# A nanobody against an IrrE N-terminal-like domain

The surface this nanobody covered was a patchwork of helices and loops, with acidic side chains in one region and exposed hydrophobic ones in another. It belonged to an IrrE N-terminal-like domain-containing protein from Bacteroidota. All structures and outcomes here were computed, with each change judged from a predicted interface rather than measured.

Target: MDENTFHTILNFLGEIGIKVVLSPLNEPTFLPGLKIQDGGLIIDTDKLSYPGDILHEAGHIAVTGIDTRPLLNEELIKNDHSSGGKEMAAIAWSYAACKYLNIDPVHVFHADGYKGAADNILENFNAGRYFGVPLLAYYGMTNDATTHKTPDNQYITYPGMKHWLSQID

Starting nanobody: EVQLVESGGGLVQPGGSLRLSCAASGRTSDDLWMGWFRQAPGQEREFVALIVIRDGATDYSDSAKGRFTISRDNAKNTVYLQMNSLKPEDTGVYFCAALSNSRGRSFYWGQGTQVTVSS

Folding the sequences together gives this model.
Amino acid sequence: MDENTFHTILNFLGEIGIKVVLSPLNEPTFLPGLKIQDGGLIIDTDKLSYPGDILHEAGHIAVTGIDTRPLLNEELIKNDHSSGGKEMAAIAWSYAACKYLNIDPVHVFHADGYKGAADNILENFNAGRYFGVPLLAYYGMTNDATTHKTPDNQYITYPGMKHWLSQID
Amino acid sequence: EVQLVESGGGLVQPGGSLRLSCAASGRTSDDLWMGWFRQAPGQEREFVALIVIRDGATDYSDSAKGRFTISRDNAKNTVYLQMNSLKPEDTGVYFCAALSNSRGRSFYWGQGTQVTVSS
């Protein structure tokens, strides 16, 4: 694991307002060494398998609406009626984060993370064939170039981000 | 495990239409998304379209927008791709894909169906 990549990701989360706590996790978690709680992320560095998984989980926090995000935890994600759409948005968000941070997206899109599809997701996104971007745009976080323009934002388009956290409730 | 079976491919002239089907079986749920990717010889599998099964939200590649429509029939666990105004560059093997949970760790592929657009 590249310790520089880990610290770059943590600094980024601090800059965008996602709280991180380093603490042991004694219970099973969805991703090794990572738990979403109180709108933030608990990281057990002894159990963390892939530093890029931090960006994937941060993506789920980031795409959560303003009112729910400070309360977000594992139970709220499990019970979310729109969870399939948020997964698409989190994929697109984490890729944009990799581009912004100059981190190889393979750290997020690794074989254990997307069994049977990690390479294909990367191939498509690296070629500019994205999915999930219309949801990020709906959340006020970016503009989708295929919808052309917004008059209020000087054409920042994905993978450029206007805001790293959802701007709607 | 989710199993995906595609059908509906074939030979069609430019400007024609085809409707692809993908039936899902096994351990399905309504929190997955399903979609279509295509592959021409010597090329990578290119994203075409996807649909979120629970709420029907869709996303399309630039090449599919305006010509292709993805839809679902949740009672049959089936998604469809209606392809209109077909062009020779649409030729390829069309693979159904599914992502089987809300945090995206299991991705399944069908075996593909051939679409050939040629005069």
């Amino acid at each position: 694991m590249d310790e520089n990549t880990f610290h770059t990701i943590l600094n980024f989360l601090g800059e965008i307002g996602i709280k991180v706590v380093l603490s042991p996790l004694n219970e099973p978690t969805f991703l090794p060494g990572l738990k979403i709680q109180d709108g933030g992320l608990i990281i057990d560095t002894d159990k963390l398998s892939y530093p890029g998984d931090i960006l994937h989980e941060a993506g789920h926090i980031a795409v959560t609406g303003i009112d729910t995000r400070p309360l977000l935890n594992e139970e709220l994600i499990k019970n979310d009626h729109s969870s399939g759409g948020k997964e698409m948005a989190a994929i697109a968000w984490s890729y944009a984060a990799c581009k912004y941070l100059n981190i190889d997206p393979v750290h997020v899109f690794h074989a254990d993370g997307y069994k049977g599809a990690a390479d294909n997701i990367l191939e498509n996104f690296n070629a500019g064939r994205y999915f999930g971007v219309p949801l990020l745009a709906y959340y006020g976080m970016t503009n989708d170039a295929t919808t052309h323009k917004t008059p209020d934002n000087q054409y920042i388009t994905y993978p450029g981000m206007k805001h790293w956290l959802s701007q709607i409730d | 495990e989710v199993q995906l079976v595609e059908s509906g491919g074939g030979l069609v002239q430019p400007g024609g239409s085809l409707r692809l089907s993908c039936a899902a079986s096994g351990r399905t749920s309504d929190d997955l998304w399903m979609g279509w990717f295509r592959q021409a010889p010597g090329q990578e599998r290119e994203f075409v379209a996807l649909i979120v099964i629970r709420d029907g939200a869709t996303d399309y590649s630039d090449s599919a927008k305006g010509r292709f429509t993805i839809s679902r029939d949740n009672a049959k666990n089936t998604v469809y791709l209606q392809m209109n105004s077909l062009k020779p560059e649409d030729t390829g093997v069309y693979f159904c894909a599914a992502l089987s949970n809300s945090r995206g760790r299991s991705f399944y592929w069908g075996q593909g169906t051939q679409v050939t657009v040629s005069s």

Numbering runs sequentially along each chain, not by an antibody scheme. Initially, CDR3 lay near the target's Phe30, Glu57 and Lys115, CDR1 and CDR2 covered its Met88 and Phe131, and the framework met its Asn120 and Asn124. Every change below was to the binder.

## Round 1: R105Y

Arg105 in CDR3 lay against the target's Phe30 and Leu31 and hydrogen-bonded to the backbone of Gly113 and Lys115. Carrying R105Y, the binder was predicted to bind far worse than the starting design. No reliable pose emerged. A rigid, neutral ring probably could not replace a long, positive side chain beside this acidic region.

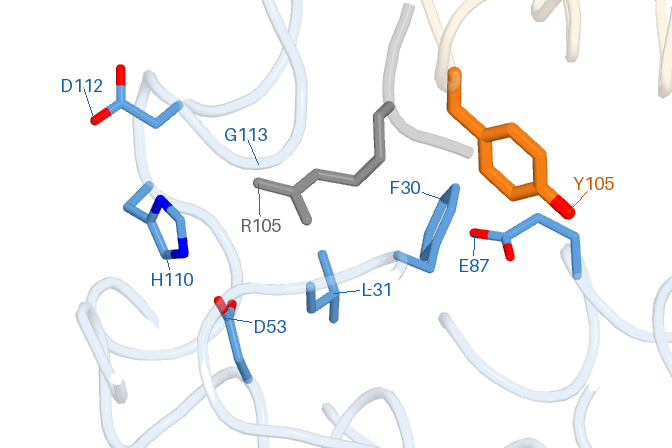
R105Y overlaid on the earlier pose near Phe30, Leu31 and Gly113, with the old side chain gray, the new one orange and target residues blue. Only one of the repeated predictions is pictured each time, with dashes for its possible hydrogen bonds; a bond that most other predictions lack is treated as absent in the text.

## Round 2: D31E, W33R, D59N and L99V

In CDR1, Asp31 grazed the target's Ser83 and Gly84, while Trp33 covered its Met88 and Phe131. Asp59 in CDR2 hydrogen-bonded to the target's Gly132 backbone, and Leu99 in CDR3 touched its Glu87. The set amounted to a large predicted downgrade, with no dependable pose. Putting arginine on a hydrophobic patch was one plausible cause among several.

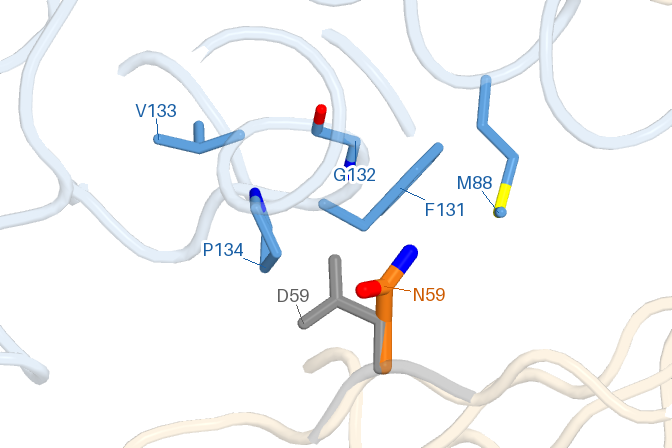
D59N overlaid on the earlier pose near the target's Phe131, Gly132 and Pro134.

## Round 3: D31F, V52I, G104L and F107Y

Asp31 was peripheral, and Val52 in CDR2 rested on the target's Gly84 and Gly85. In CDR3, Gly104 brushed the target's Glu87, Gly113 and Tyr114, while Phe107 met its Ala117 and paired backbones with Lys115. This variant was predicted to bind the target far worse, and the model could not place it confidently. Every change added bulk, so crowding was possible.

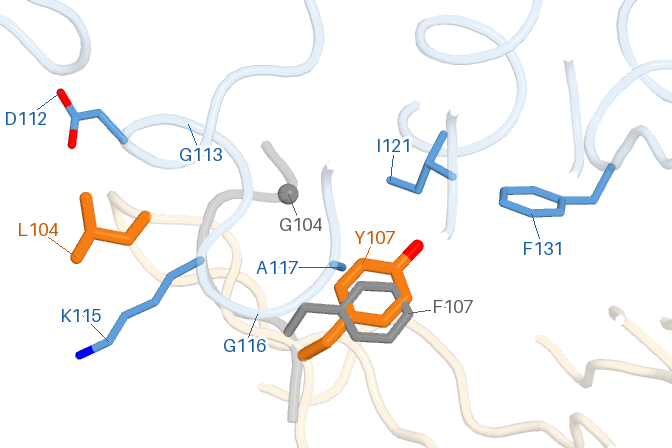
F107Y and G104L with the target's Gly113, Lys115, Ala117 and Ile121.

## Round 4: R54N, D59S, S102L and R105K

Arg54 in CDR2 touched the target's His81, and Ser102 in CDR3 its Ser83. Asp59 and Arg105 held the target's backbone at Gly132 and Gly113, respectively. With these changes, the binder was expected to bind much more weakly than the starting design. Its pose was uncertain, perhaps because two hydrogen-bonding anchors were altered together.

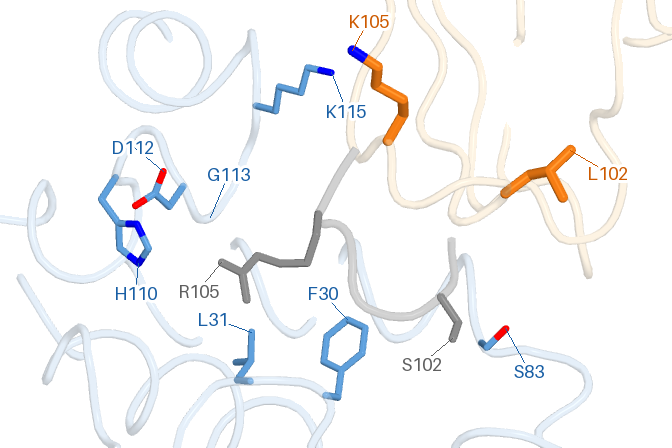
R105K and S102L overlaid on the earlier pose near the target's Phe30, Ser83 and Gly113.

## Round 5: D59G and R105K

Besides their hydrogen bonds, Asp59 contacted the target's Phe131 and Pro134, and Arg105 its Phe30 and Leu31. The pair was a steep downgrade to computed binding, again without a trustworthy pose. Lysine keeps the charge but lacks arginine's flat, hydrogen-bonding head, and glycine has no side chain. Either loss could have been responsible.

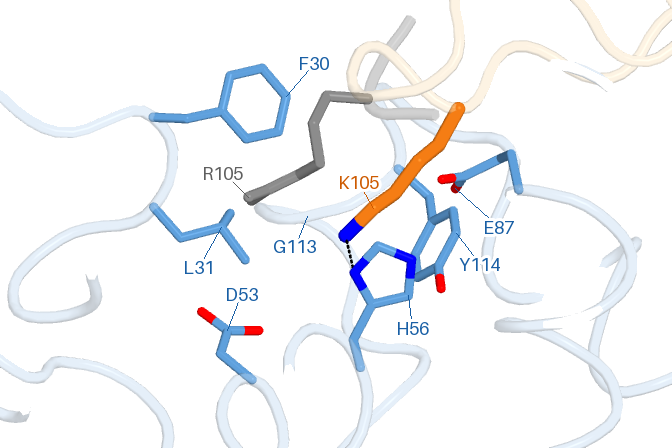
R105K with the target's Phe30, Leu31, Asp53 and Glu87.

## Round 6: G104S

Gly104 only skimmed the target's Glu87, Gly113 and Tyr114. The G104S variant was predicted to bind about as well as the starting design, which was retained. The serine found no lasting contact. The binder's Asn101 gained a hydrogen bond to the target's Ser83, while its Arg103 left the target's His60, suggesting a loop that adjusted at little cost.

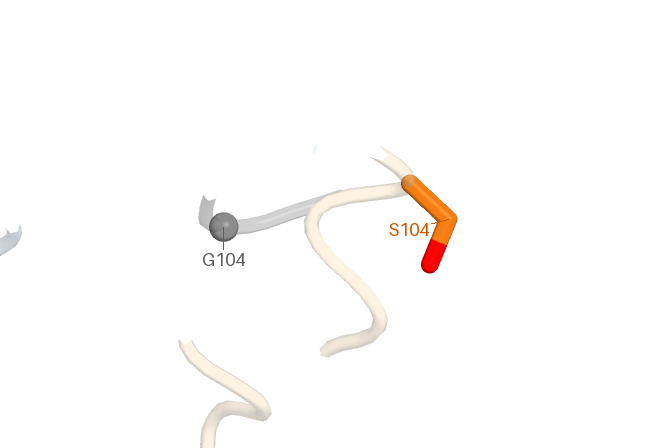
G104S with the old binder overlaid on the new pose and no target residue near enough to draw.

## Round 7: N101R and S106H

In CDR3, Asn101 grazed the target's Phe30 and Ser106 had no regular partner. Carrying both changes, the binder was predicted to bind better, and it became the best design so far.

Arg101 now lay on the target's Phe30 and His106 against its Lys115. The binder's Arg103 gave up the target's Phe30 and its salt bridge to Glu57, and Trp33 lost the target's Phe131. The longer side chains may have more than compensated, though neither was tested alone.

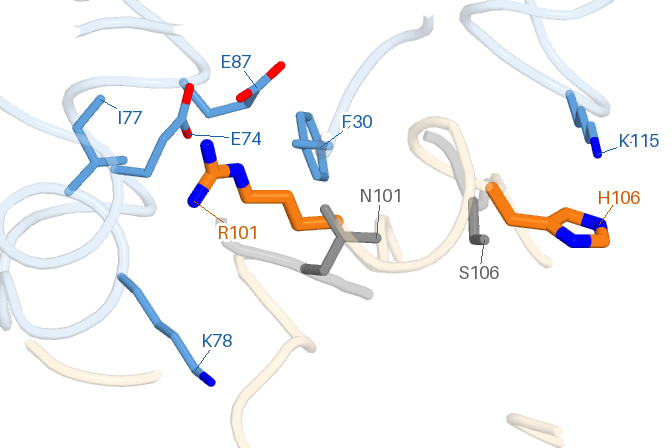
N101R and S106H with the target's Phe30, Glu74 and Lys115.

## Round 8: L50Y and F107R

Leu50 in CDR2 sat on the target's Met88 and Phe131, and Phe107 on its Gly116, Ala117 and Ile121. Together the changes were a major downgrade to modelled binding, and no convincing pose formed. Both sites were largely nonpolar, so a bulky phenol at one or a charge at the other may have fitted poorly.

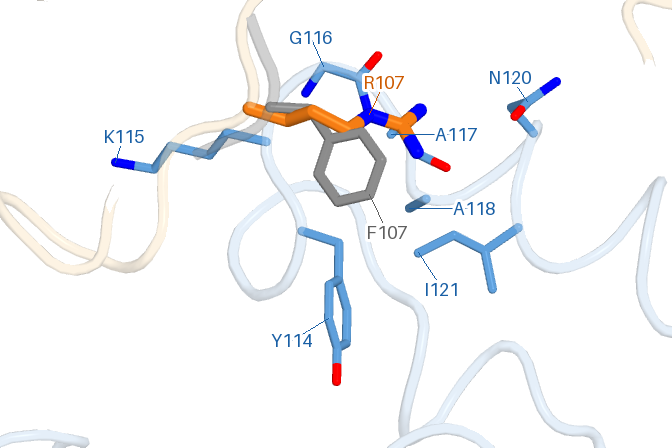
F107R overlaid on the earlier pose near the target's Lys115, Ala117 and Ile121.

## Round 9: F107M

Phe107 combined that nonpolar packing with a backbone hydrogen bond to the target's Lys115. The F107M variant was predicted to bind worse than the best design so far. Of those contacts, methionine kept only Ala117, and the binder's Trp33 shifted from the target's Gly84 and Met88 to Phe131. In this background, the ring seemed to help seat CDR3.

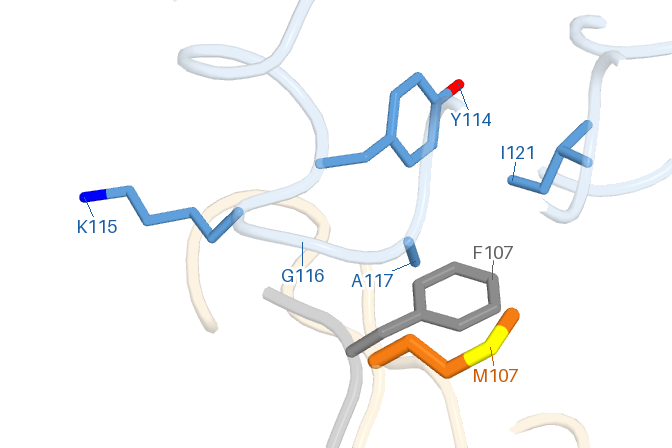
F107M with the target's Lys115, Gly116, Ala117 and Ile121.

## Round 10: L32Y, R54S, L99W and F107V

Leu32 in CDR1 and Leu99 both touched the target's Glu87. Arg54 just reached its His81, and Phe107 covered its Ala117 and Ile121. With this set, predicted binding fell far below the best design so far, and the pose was unresolved. Large rings may have crowded Glu87 while valine underfilled its site.

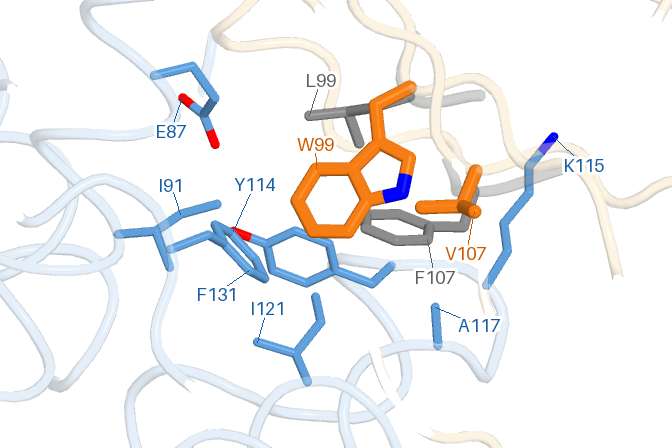
F107V and L99W with the target's Glu87, Ile91, Ala117 and Ile121.

## Round 11: R54Y

Arg54 made only glancing contact with the target's His81. R54Y was a large downgrade to predicted binding. Yet the tyrosine packed against His81, and the binder's Val52 gained the target's Met88. These contacts did not explain the loss.

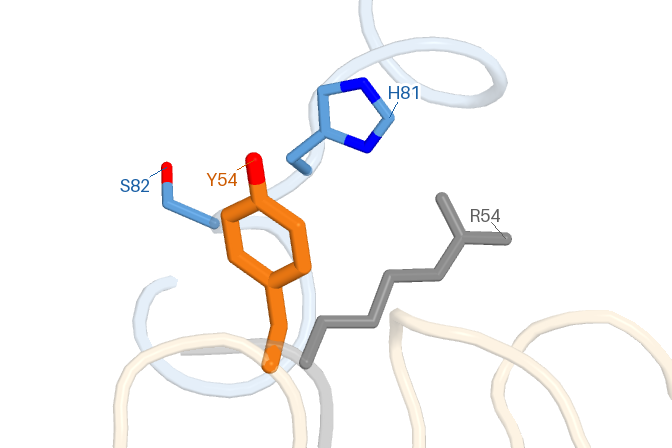
R54Y beside the target's His81 and Ser82.

## Round 12: W33F

Trp33 now rested on the target's Gly84 and Met88. The W33F variant was expected to bind better and became the best design so far. Phe33 lay against the target's Glu87, Met88 and Ile91, and the neighboring Leu32 picked up the target's Ser83. The smaller ring apparently nestled more closely into this helix while staying hydrophobic.

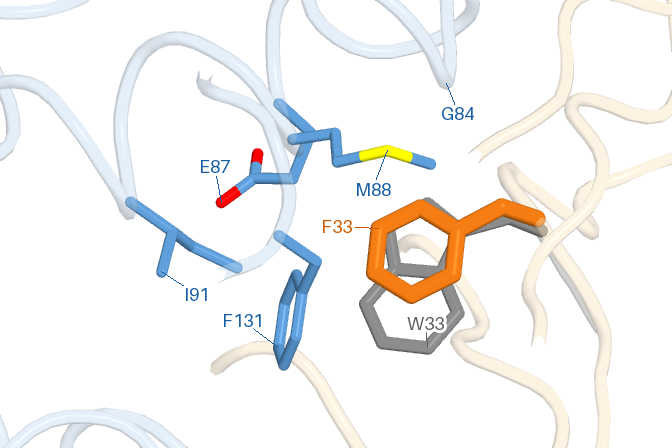
W33F with the target's Gly84, Glu87, Met88 and Ile91.

## Round 13: I53P and R54K

Neither Ile53 nor Arg54 in CDR2 had a consistent target contact at this stage. Carrying I53P and R54K, the binder was predicted to bind far worse. Lys54 hydrogen-bonded to the target's His81 and Pro53 had no steady partner, so the contacts offered no explanation. Proline may have strained the loop, or arginine itself may have mattered.

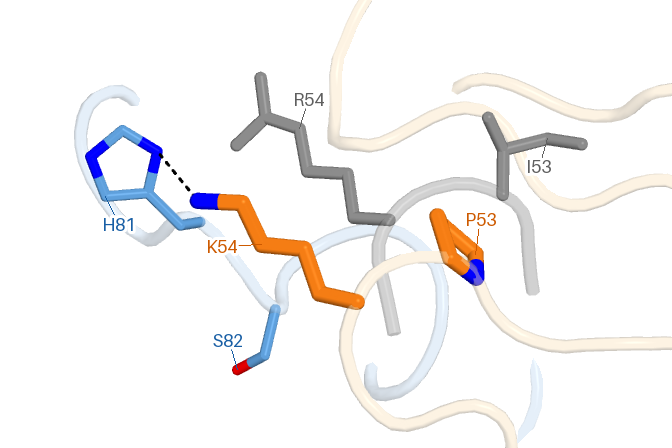
R54K and I53P near the target's His81 and Ser82.

## Round 14: D31I, D55V, A57I and F107M

Asp31 in CDR1 and Asp55 and Ala57 in CDR2 lacked steady partners. Phe107 touched the target's Tyr114, Ala117 and Ile121 and paired with its Lys115 backbone. The set was an upgrade to computed binding, and all four changes were carried forward.

Val55 reached the target's Ser82 and Ile57 its Leu135, while Ile31 stayed free. This time Met107 kept the backbone bond, lying on the target's Gly116 and Ala117. Since F107M alone had been unfavorable earlier, wider CDR2 packing or the removal of negative charges may have supplied the gain, but no change was isolated in this background.

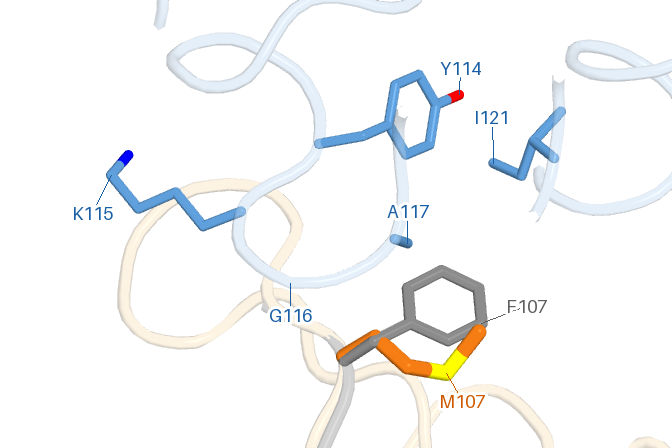
F107M with the target's Tyr114, Lys115, Gly116 and Ala117.

## Round 15: G104V and H106Q

Gly104 brushed the target's Phe30, and His106 leaned on its Lys115. The variant was expected to bind about as well as the best design so far, and was not kept. Both new side chains touched Lys115, while the binder's Leu32 lost the target's Ser83. This edge of CDR3 appeared fairly tolerant.

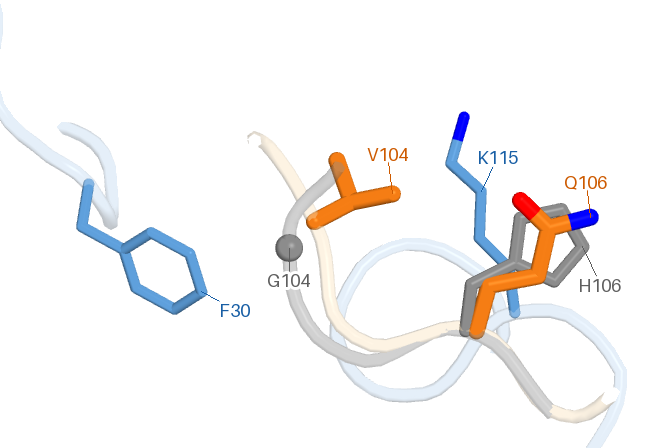
G104V and H106Q with the target's Phe30 and Lys115.

## Round 16: L32D and V52M

Leu32 covered the target's Ser83, Gly84 and Glu87, and Val52 its Gly84 and Gly85. With these changes, the binder was expected to bind worse. Asp32 hydrogen-bonded to the target's backbone at Gly85 and Glu87, and Met52 extended to its Met88 and Leu135. Placing a carboxylate beside Glu87 may have cost more than the new contacts returned, though methionine could also have been at fault.

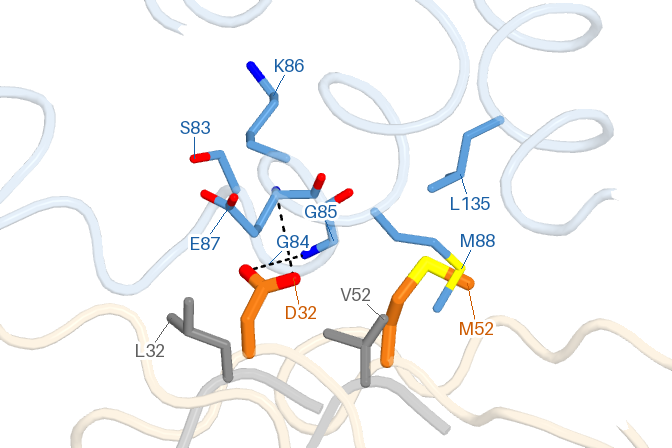
L32D and V52M with the target's Gly85, Glu87, Met88 and Leu135.

## Round 17: R101E, R105G, H106D and M107N

By now Arg101 formed a salt bridge with the target's Glu74. Arg105 bridged its Glu57 and Glu87 and hydrogen-bonded to its His56 and His60. His106 and Met107 lay along the target's Lys115 to Ala117. The set was a severe downgrade to predicted binding.

Glu101 found no steady partner, Gly105 retained only faint contact, and Asn107 lost the backbone bond. Asp106 paired with the target's Lys115, and the binder's Arg103 returned to the target's Glu57, but evidently neither made up the loss. Stripping positive charge from a loop facing glutamates was the likeliest cause.

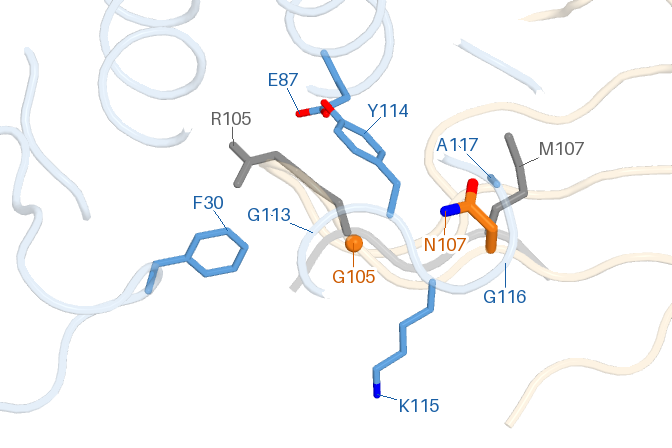
R105G and M107N with the target's Phe30, Glu87, Lys115 and Ala117.

## The best design

The design from round 14 was best overall, carrying D31I, W33F, D55V, A57I, N101R, S106H and F107M. It was predicted to bind far better than the starting nanobody, with a confidently modelled interface.

Final nanobody: EVQLVESGGGLVQPGGSLRLSCAASGRTSDILFMGWFRQAPGQEREFVALIVIRVGITDYSDSAKGRFTISRDNAKNTVYLQMNSLKPEDTGVYFCAALSRSRGRHMYWGQGTQVTVSS

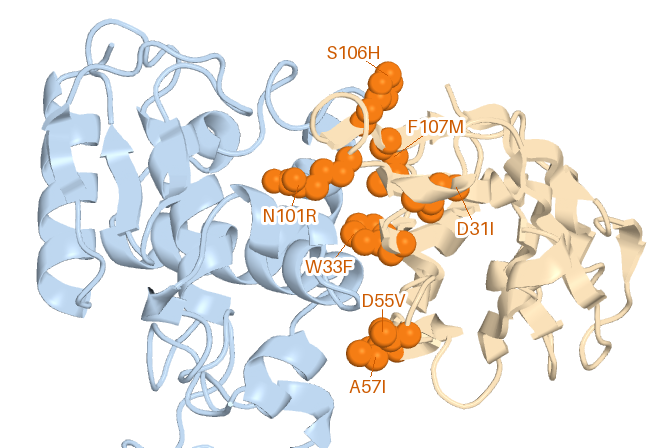
The final complex, with the target pale blue, the binder pale orange and side chains that differ from the start as orange spheres.

## What this target wants

The predictions favored arginines in CDR3, with Arg105 reaching the target's Glu57, Glu87 and nearby histidines, and Arg101 meeting its Phe30 and Glu74. Every variant that replaced Arg105 fared far worse. The predictions also favored backbone pairing with the target's Lys115, supported by a nonpolar residue at binder position 107, while positions 104 and 106 allowed some variety.

Across the target's Met88, Ile91, Phe131 and Leu135, the favored design used moderately sized hydrophobic side chains: Phe33, Leu50 and Ile57, with Leu32, Val52 and Val55 alongside. Phenylalanine over tryptophan at 33 was the only gain traced to a single change. The binder's Asp59 kept its hold on the target's Gly132 backbone, and the untested framework residues Arg45, Phe47 and Trp109 maintained contact around the target's Asn120 and Asn124.

The predictions argued against replacing Arg54, despite its modest contacts. Less certainly, since these changes came in groups, they disfavored acidic residues facing the target's glutamates, charges on its hydrophobic patches, and large rings at binder positions 32, 50 and 99.